The target was an HTH arsR-type domain-containing protein from Candidatus Bathyarchaeota.

Target sequence: MRKVRNVKTGLKARTKILFALEKESYNALFLSNISSLSYSVVLYHLNLLKKENIVKRGRKRPYYWLLTGIGQKKLIP

Starting nanobody, numbered sequentially rather than by an antibody scheme: QVQLQESGGGLVQAGGSLRLSCTTSGLTLSGYTLSWFRQAPGEEREFVGAIDGGGGRTDYADSVKGRFTISRDNAKNTFYLQMNSLKTEDTAVYYCAAHGPVPRGELEPSYYWGQGTQVTVSS

In silico complex, binder last:
């Protein structure tokens, strides 16, 4: 069997952010608050997810983020 | 029912400081993102900065980082913009605003806005 989960800390942060965005669109300040992740960690993962086309960002600050639906198939129910 | 009102604007020399206040009624600050915007004549309204009403985390436009500080006092239903090292390009009408999360699939918050306060920085 392939062991796949290799970046455990980044995977947990990524999952928290994606789970939150399933509910509503949020800015990074609010995401940091509700996920208990630091603001810098939230921004880091949002920008990675944006590069992967998994999330997109609004054009005006404070930037709101939402899921695109691309590459996301199983978020926890 | 929700009202936001700015105060503390005025004329100040470049290099000086000014503190704006936004007094709110009809909302609980901890449930909102609390923001400052500004608008110079003939320009679009521009983001200055924001604070999370519940967590206290802040974000600022690059043009004001290190010079401006947002704070809040939930007991007074008031949040603030401390402006230091002011420049002539900071001259604008400053607006306070509040907004909650947006519905899934949308990127545009619905803001509650103040009426604005003029800040003029002379050289």
């Amino acid at each position: 069997m392939r062991k796949v989960r290799n970046v455990k800390t980044g995977l947990k942060a990524r999952t928290k952010i994606l789970f939150a965005l399933e509910k509503e669109s949020y800015n990074a300040l609010f995401l940091s608050n509700i996920s208990s992740l630091s603001y810098s960690v939230v921004l880091y993962h949002l920008n990675l997810l944006k590069k992967e086309n998994i999330v997109k960002r609004g054009r005006k600050r404070p930037y709101y983020w939402l899921l695109t639906g691309i590459g996301q198939k199983k978020l926890i129910p | 029912q929700v009202q936001l009102q700015e105060s503390g604007g005025g004329l100040v020399q470049a290099g000086g400081s000014l503190r704006l206040s936004c007094t709110t009624s009809g909302l609980t600050l901890s449930g909102y993102t609390l923001s400052w915007f500004r608008q110079a004549p003939g320009e679009e309204r521009e983001f200055v900065g924001a604070i999370d009403g519940g967590g206290g985390r802040t974000d600022y436009a690059d043009s004001v980082k290190g010079r401006f500080t947002i704070s809040r006092d939930n007991a007074k239903n008031t949040f603030y913009l401390q402006m230091n090292s002011l420049k002539t390009e900071d001259t604008a009408v400053y607006y306070c605003a509040a907004h909650g999360p947006v519905p899934r699939g949308e990127l545009e918050p619905s803001y509650y806005w103040g009426q604005g306060t003029q800040v003029t920085v002379s050289s």

All structures and effects on binding described here were computed, not measured.

The first variant carried His99Tyr in the binder's CDR3, where histidine lay against target Tyr64 and hydrogen bonded to it. Following this mutation, the target was predicted to be bound less well than by the starting design, which remained the incumbent. No reliable binding pose emerged, so poor accommodation of the larger ring was only a possible explanation.

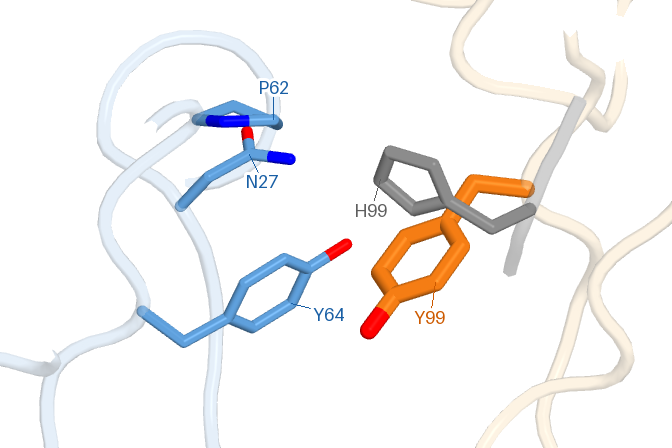
His99Tyr overlaid on the earlier pose, with the old side chain in gray, the new in orange, and target Asn27, Pro62 and Tyr64 in blue. These views use one predicted model apiece and draw its polar contacts as dashes; the text goes by what most predictions agree on, which may be fewer bonds.

Asp59Asn altered a CDR2 aspartate that touched target Leu29, hydrogen bonded to Tyr39 and formed a salt bridge with Arg61. Computed against the incumbent, the outcome was negative for binding. The variant could not be placed with certainty, but since asparagine is nearly the same size, the missing charge was the likely cause.

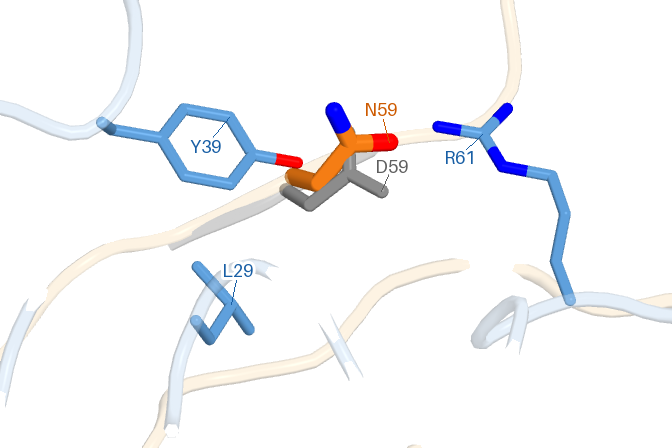
Asp59Asn overlaid on the earlier pose, beside target Leu29, Tyr39 and Arg61.

Arg104Lys replaced a CDR3 arginine that rested on target Glu22 and Lys23 and hydrogen bonded to the Glu22 backbone. Introducing it gave tighter predicted binding, and the variant became the incumbent. Lysine kept both interactions with Glu22 but left Lys23, while binder Leu107 gained contact with target Lys56. The smaller cationic group may have let the loop settle better while still satisfying the backbone carbonyl.

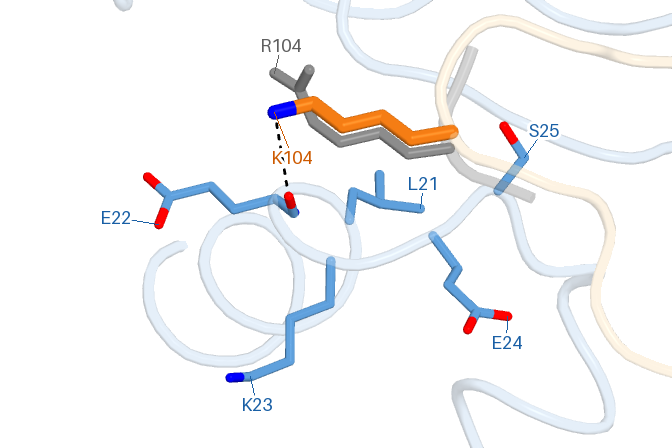
Arg104Lys beside the target stretch from Leu21 to Ser25.

His99Met changed the histidine that, in the new incumbent, contacted target Pro62 as well as its hydrogen bond partner Tyr64. Modelled binding deteriorated sharply. With no dependable pose, contacts could not explain the loss, although a flexible, unbranched chain may have fitted this site poorly.

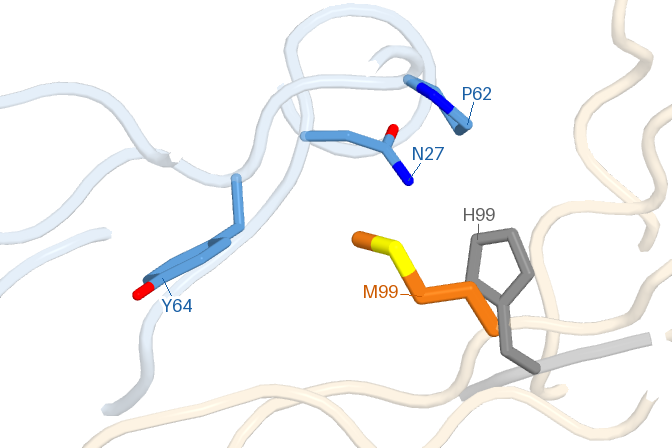
His99Met with target Asn27, Pro62 and Tyr64.

Ser35Trp enlarged a CDR1 residue that only grazed target Pro62. The binder bearing it was predicted to underperform the incumbent by a wide margin, and adopted no well-defined pose. There was probably too little room for an indole ring, since a residue with little target contact need not border an empty pocket.

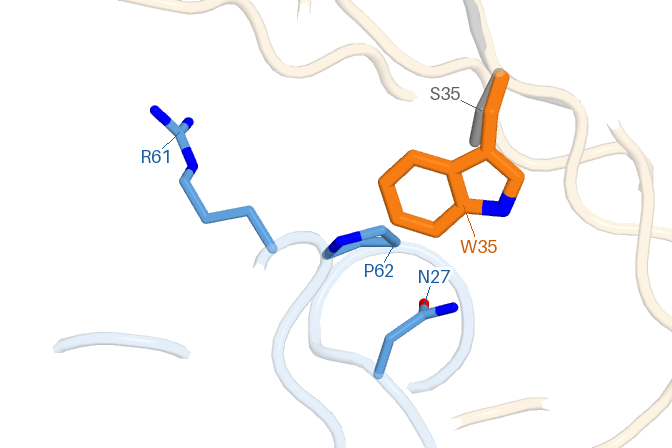
Ser35Trp overlaid on the earlier pose, near target Asn27, Arg61 and Pro62.

Asp52Arg reversed the charge of a CDR2 residue that sat against target Leu29 and Asn33 and hydrogen bonded to the latter. After this mutation, the target was expected to be bound far more weakly than by the incumbent. The geometry was uncertain, but a long hydrogen bond donor was plausibly a poor substitute for a short, anionic acceptor.

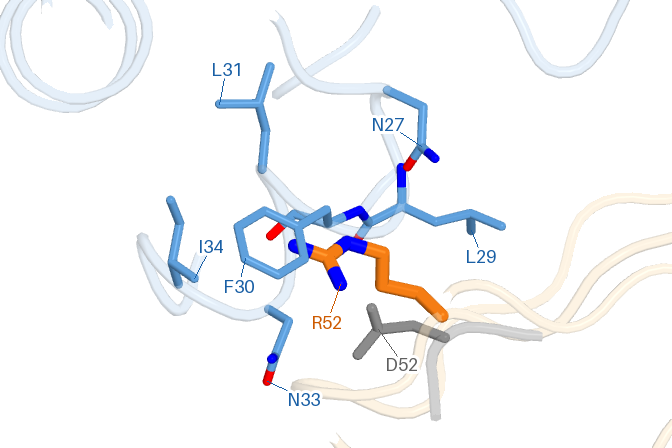
Asp52Arg overlaid on the earlier pose, among target residues including Asn27, Leu29, Phe30 and Asn33.

Thr58Ile modified a CDR2 threonine in marginal contact with target Leu29 and Tyr39. The computed effect on binding was strongly negative, and no trustworthy pose was obtained. Such slight contacts did not account for the result; the hydroxyl may instead have supported the binder's own structure.

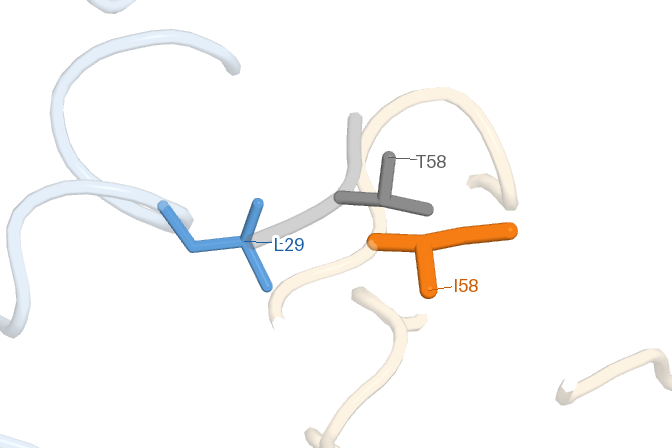
Thr58Ile beside target Leu29.

Asp52Asn put a neutral amide in place of the carboxylate that met target Leu29 and Asn33. Its introduction led to much looser predicted binding, with no settled arrangement of the complex. Because asparagine preserves size and can still hydrogen bond, the two mutations at this position together suggested a need for the carboxylate itself.

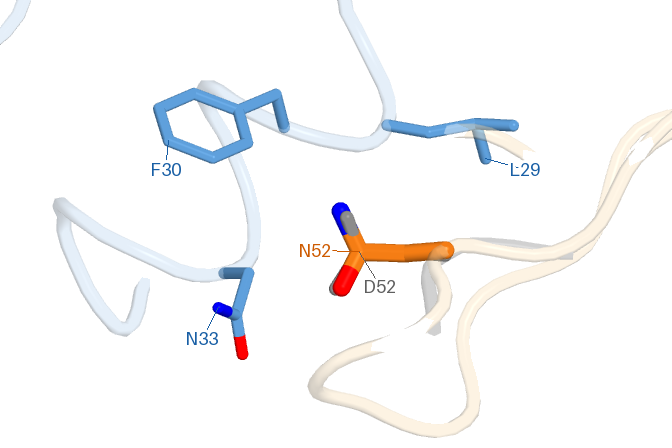
Asp52Asn with target Leu29, Phe30 and Asn33.

Gly31Arg added a side chain at a CDR1 position that had no consistent target contact. Predicted binding improved over the incumbent, and the mutation was carried forward with Arg104Lys. The arginine merely brushed target Phe30, which left the gain largely unexplained, though replacing glycine may have made the loop less flexible.

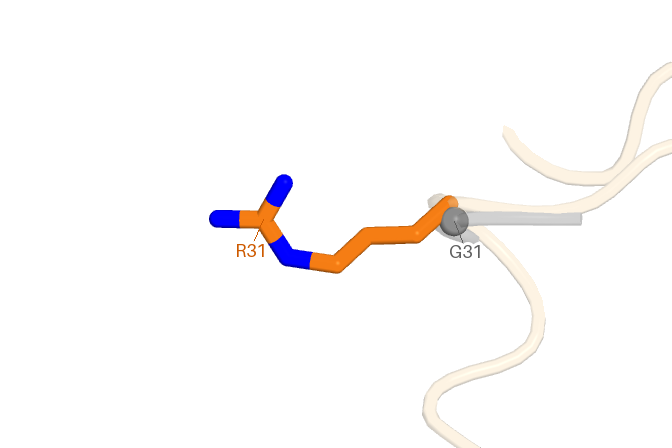
Gly31Arg, with no target residue near enough to be drawn.

Asp59Arg substituted a cation for the aspartate that paired with target Arg61 and contacted Leu29 and Tyr39. This binder fell far short of the incumbent in modelled binding and could not be positioned reliably. Repulsion from Arg61 was a reasonable inference, consistent with the earlier cost of neutralizing the same residue.

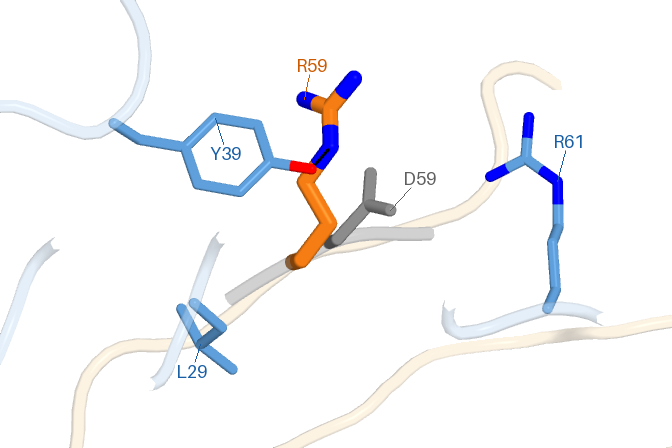
Asp59Arg with target Leu29, Tyr39 and Arg61.

Arg57Asn in CDR2 and Val102Ala in CDR3 were made together. The arginine had touched and hydrogen bonded to target Ser32, while the valine had contacted target Ser25 and Tyr64 and formed a backbone-to-backbone hydrogen bond with Ser25. Following both mutations, the target was predicted to be bound better, and this variant became the incumbent.

Binder Asn57 kept the bond to Ser32 and now lay against target Tyr39, which binder Asp59 no longer engaged. Ala102 retained the backbone bond and the Tyr64 contact, and its neighbor Pro103 gained a backbone hydrogen bond to Ser25. Shorter side chains may have allowed a closer fit, but neither mutation could be credited separately.

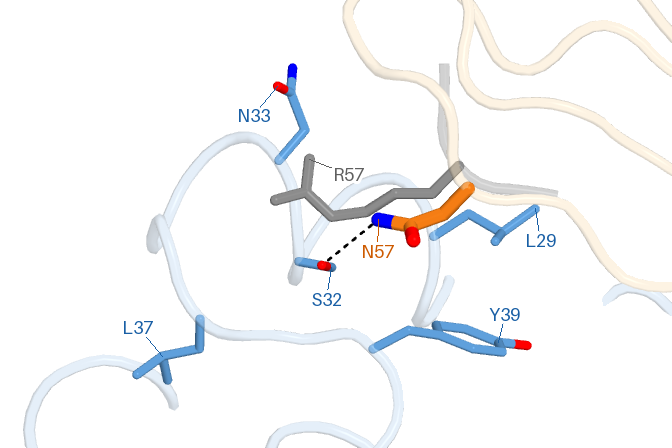
Arg57Asn with target Leu29, Ser32, Asn33, Leu37 and Tyr39.

His99Leu placed a branched aliphatic chain where histidine contacted target Pro62 and hydrogen bonded to Tyr64. Computed against the incumbent, the outcome was essentially flat for binding, and histidine was retained. Leucine touched Pro62 alone, so the hydrogen bond appeared dispensable in this background. Shape may have mattered more than polarity, although tyrosine and methionine had been tested in earlier incumbents.

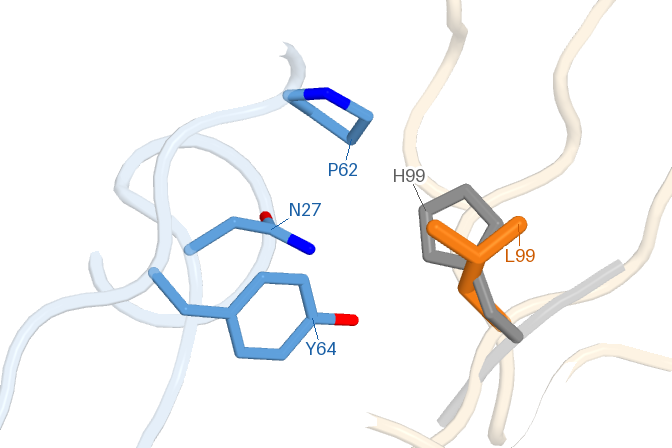
His99Leu with target Asn27, Pro62 and Tyr64.

Thr33Ser removed a methyl group from the CDR1 residue that hydrogen bonded to target Asn27. The change produced much weaker predicted binding. The bond survived, and binder Arg31 even gained a salt bridge to target Glu24, but packing was lost between binder Asp52 and target Asn33 and between binder His99 and target Tyr64. The methyl group thus probably helped to organize the surrounding interface.

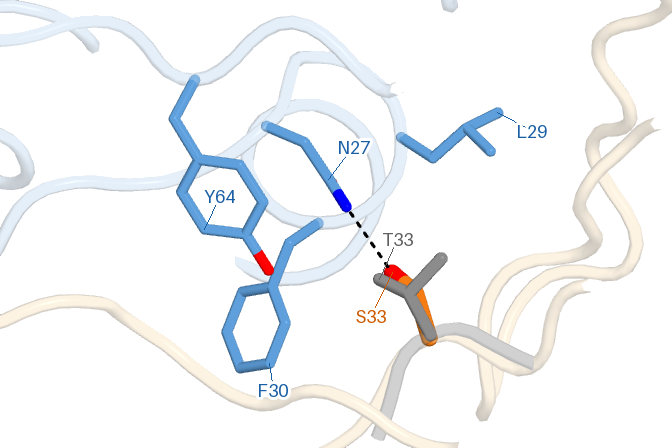
Thr33Ser with target Asn27, Leu29, Phe30 and Tyr64.

Tyr32His exchanged one ring for another at a CDR1 position that lightly touched target Phe30. Modelled binding held about steady, and the incumbent stood. Histidine made the same glancing contact, suggesting that the interface depended little on which of the two rings was present.

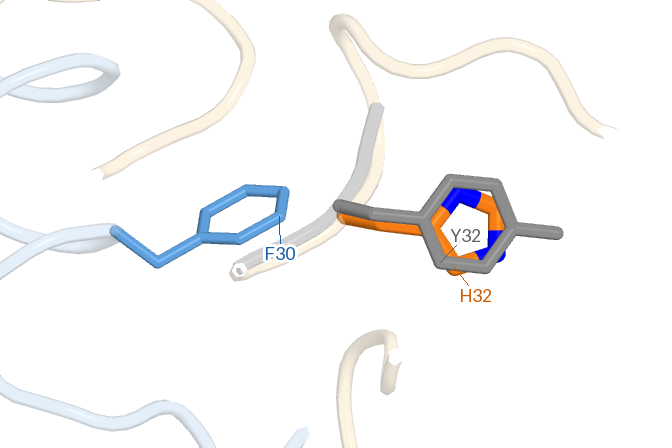
Tyr32His beside target Phe30.

Ala102Arg lengthened the CDR3 residue that contacted target Tyr64 and paired with the backbone of Ser25. The resulting binder greatly underperformed the incumbent in the prediction. Both local interactions persisted, yet binder Lys104 lost its hydrogen bond to target Glu22, and binder Asn57 its contact with target Tyr39. Accommodating the long, charged chain may have shifted the binder enough to disturb other parts of the interface.

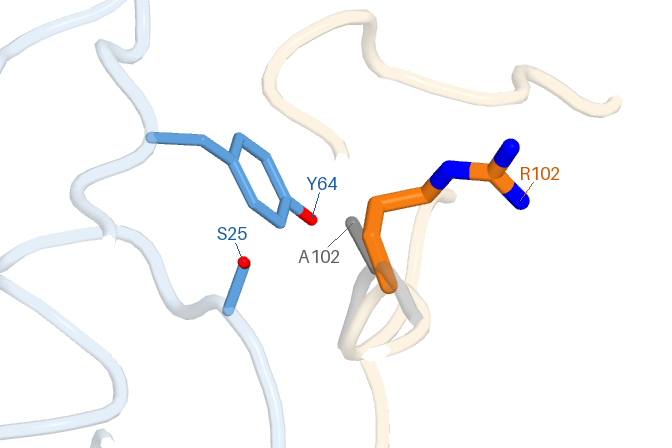
Ala102Arg with target Ser25 and Tyr64.

Pro109Ala replaced a CDR3 proline that leaned on target Tyr64. After this mutation, the target was expected to be bound about as well as by the incumbent, which was kept. Alanine preserved the contact, implying that a small nonpolar group sufficed without the constraint of the proline ring.

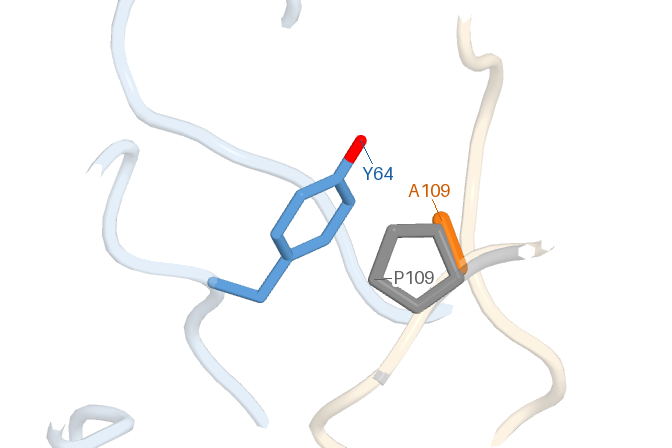
Pro109Ala beside target Tyr64.

The best design overall combined Gly31Arg, Arg57Asn, Val102Ala and Arg104Lys. It was predicted to bind far better than the starting nanobody, and its interface was modelled with confidence.

Final sequence: QVQLQESGGGLVQAGGSLRLSCTTSGLTLSRYTLSWFRQAPGEEREFVGAIDGGGGNTDYADSVKGRFTISRDNAKNTFYLQMNSLKTEDTAVYYCAAHGPAPKGELEPSYYWGQGTQVTVSS

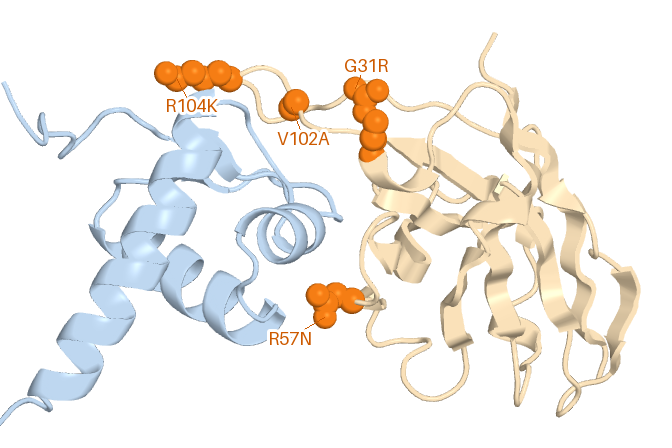
The final complex, with the target in pale blue, the binder in pale orange and side chains differing from the start as orange spheres.

Taken together, the predictions favored a binder with short polar side chains at the main CDR1 and CDR2 contacts. Aspartate was preferred at position 52, facing target Asn33, and at position 59, facing target Arg61; neither tolerated asparagine or arginine. Position 33, opposite target Asn27, appeared to need threonine's methyl group, since serine's hydroxyl was not enough. Asn57 reached target Ser32 and Tyr39, though its benefit was seen only together with Ala102. Arginine was favored over glycine at peripheral position 31, for reasons that remained unclear.

In CDR3, the predictions favored backbone hydrogen bonds to target Ser25 and Tyr64, a small residue at position 102, and lysine at 104 to meet the backbone of target Glu22. Position 99 accepted histidine or leucine, and position 109 proline or alanine. Binder Pro101 packed against target Glu24, Tyr26 and Phe30, binder Leu107 against the target's strands, and framework Phe47 against target Arg61 and Pro62, but these three positions were never varied. The changes to avoid, on this computed evidence, were loss of either aspartate, serine at 33, tryptophan at 35, isoleucine at 58, tyrosine or methionine at 99, and arginine at 102.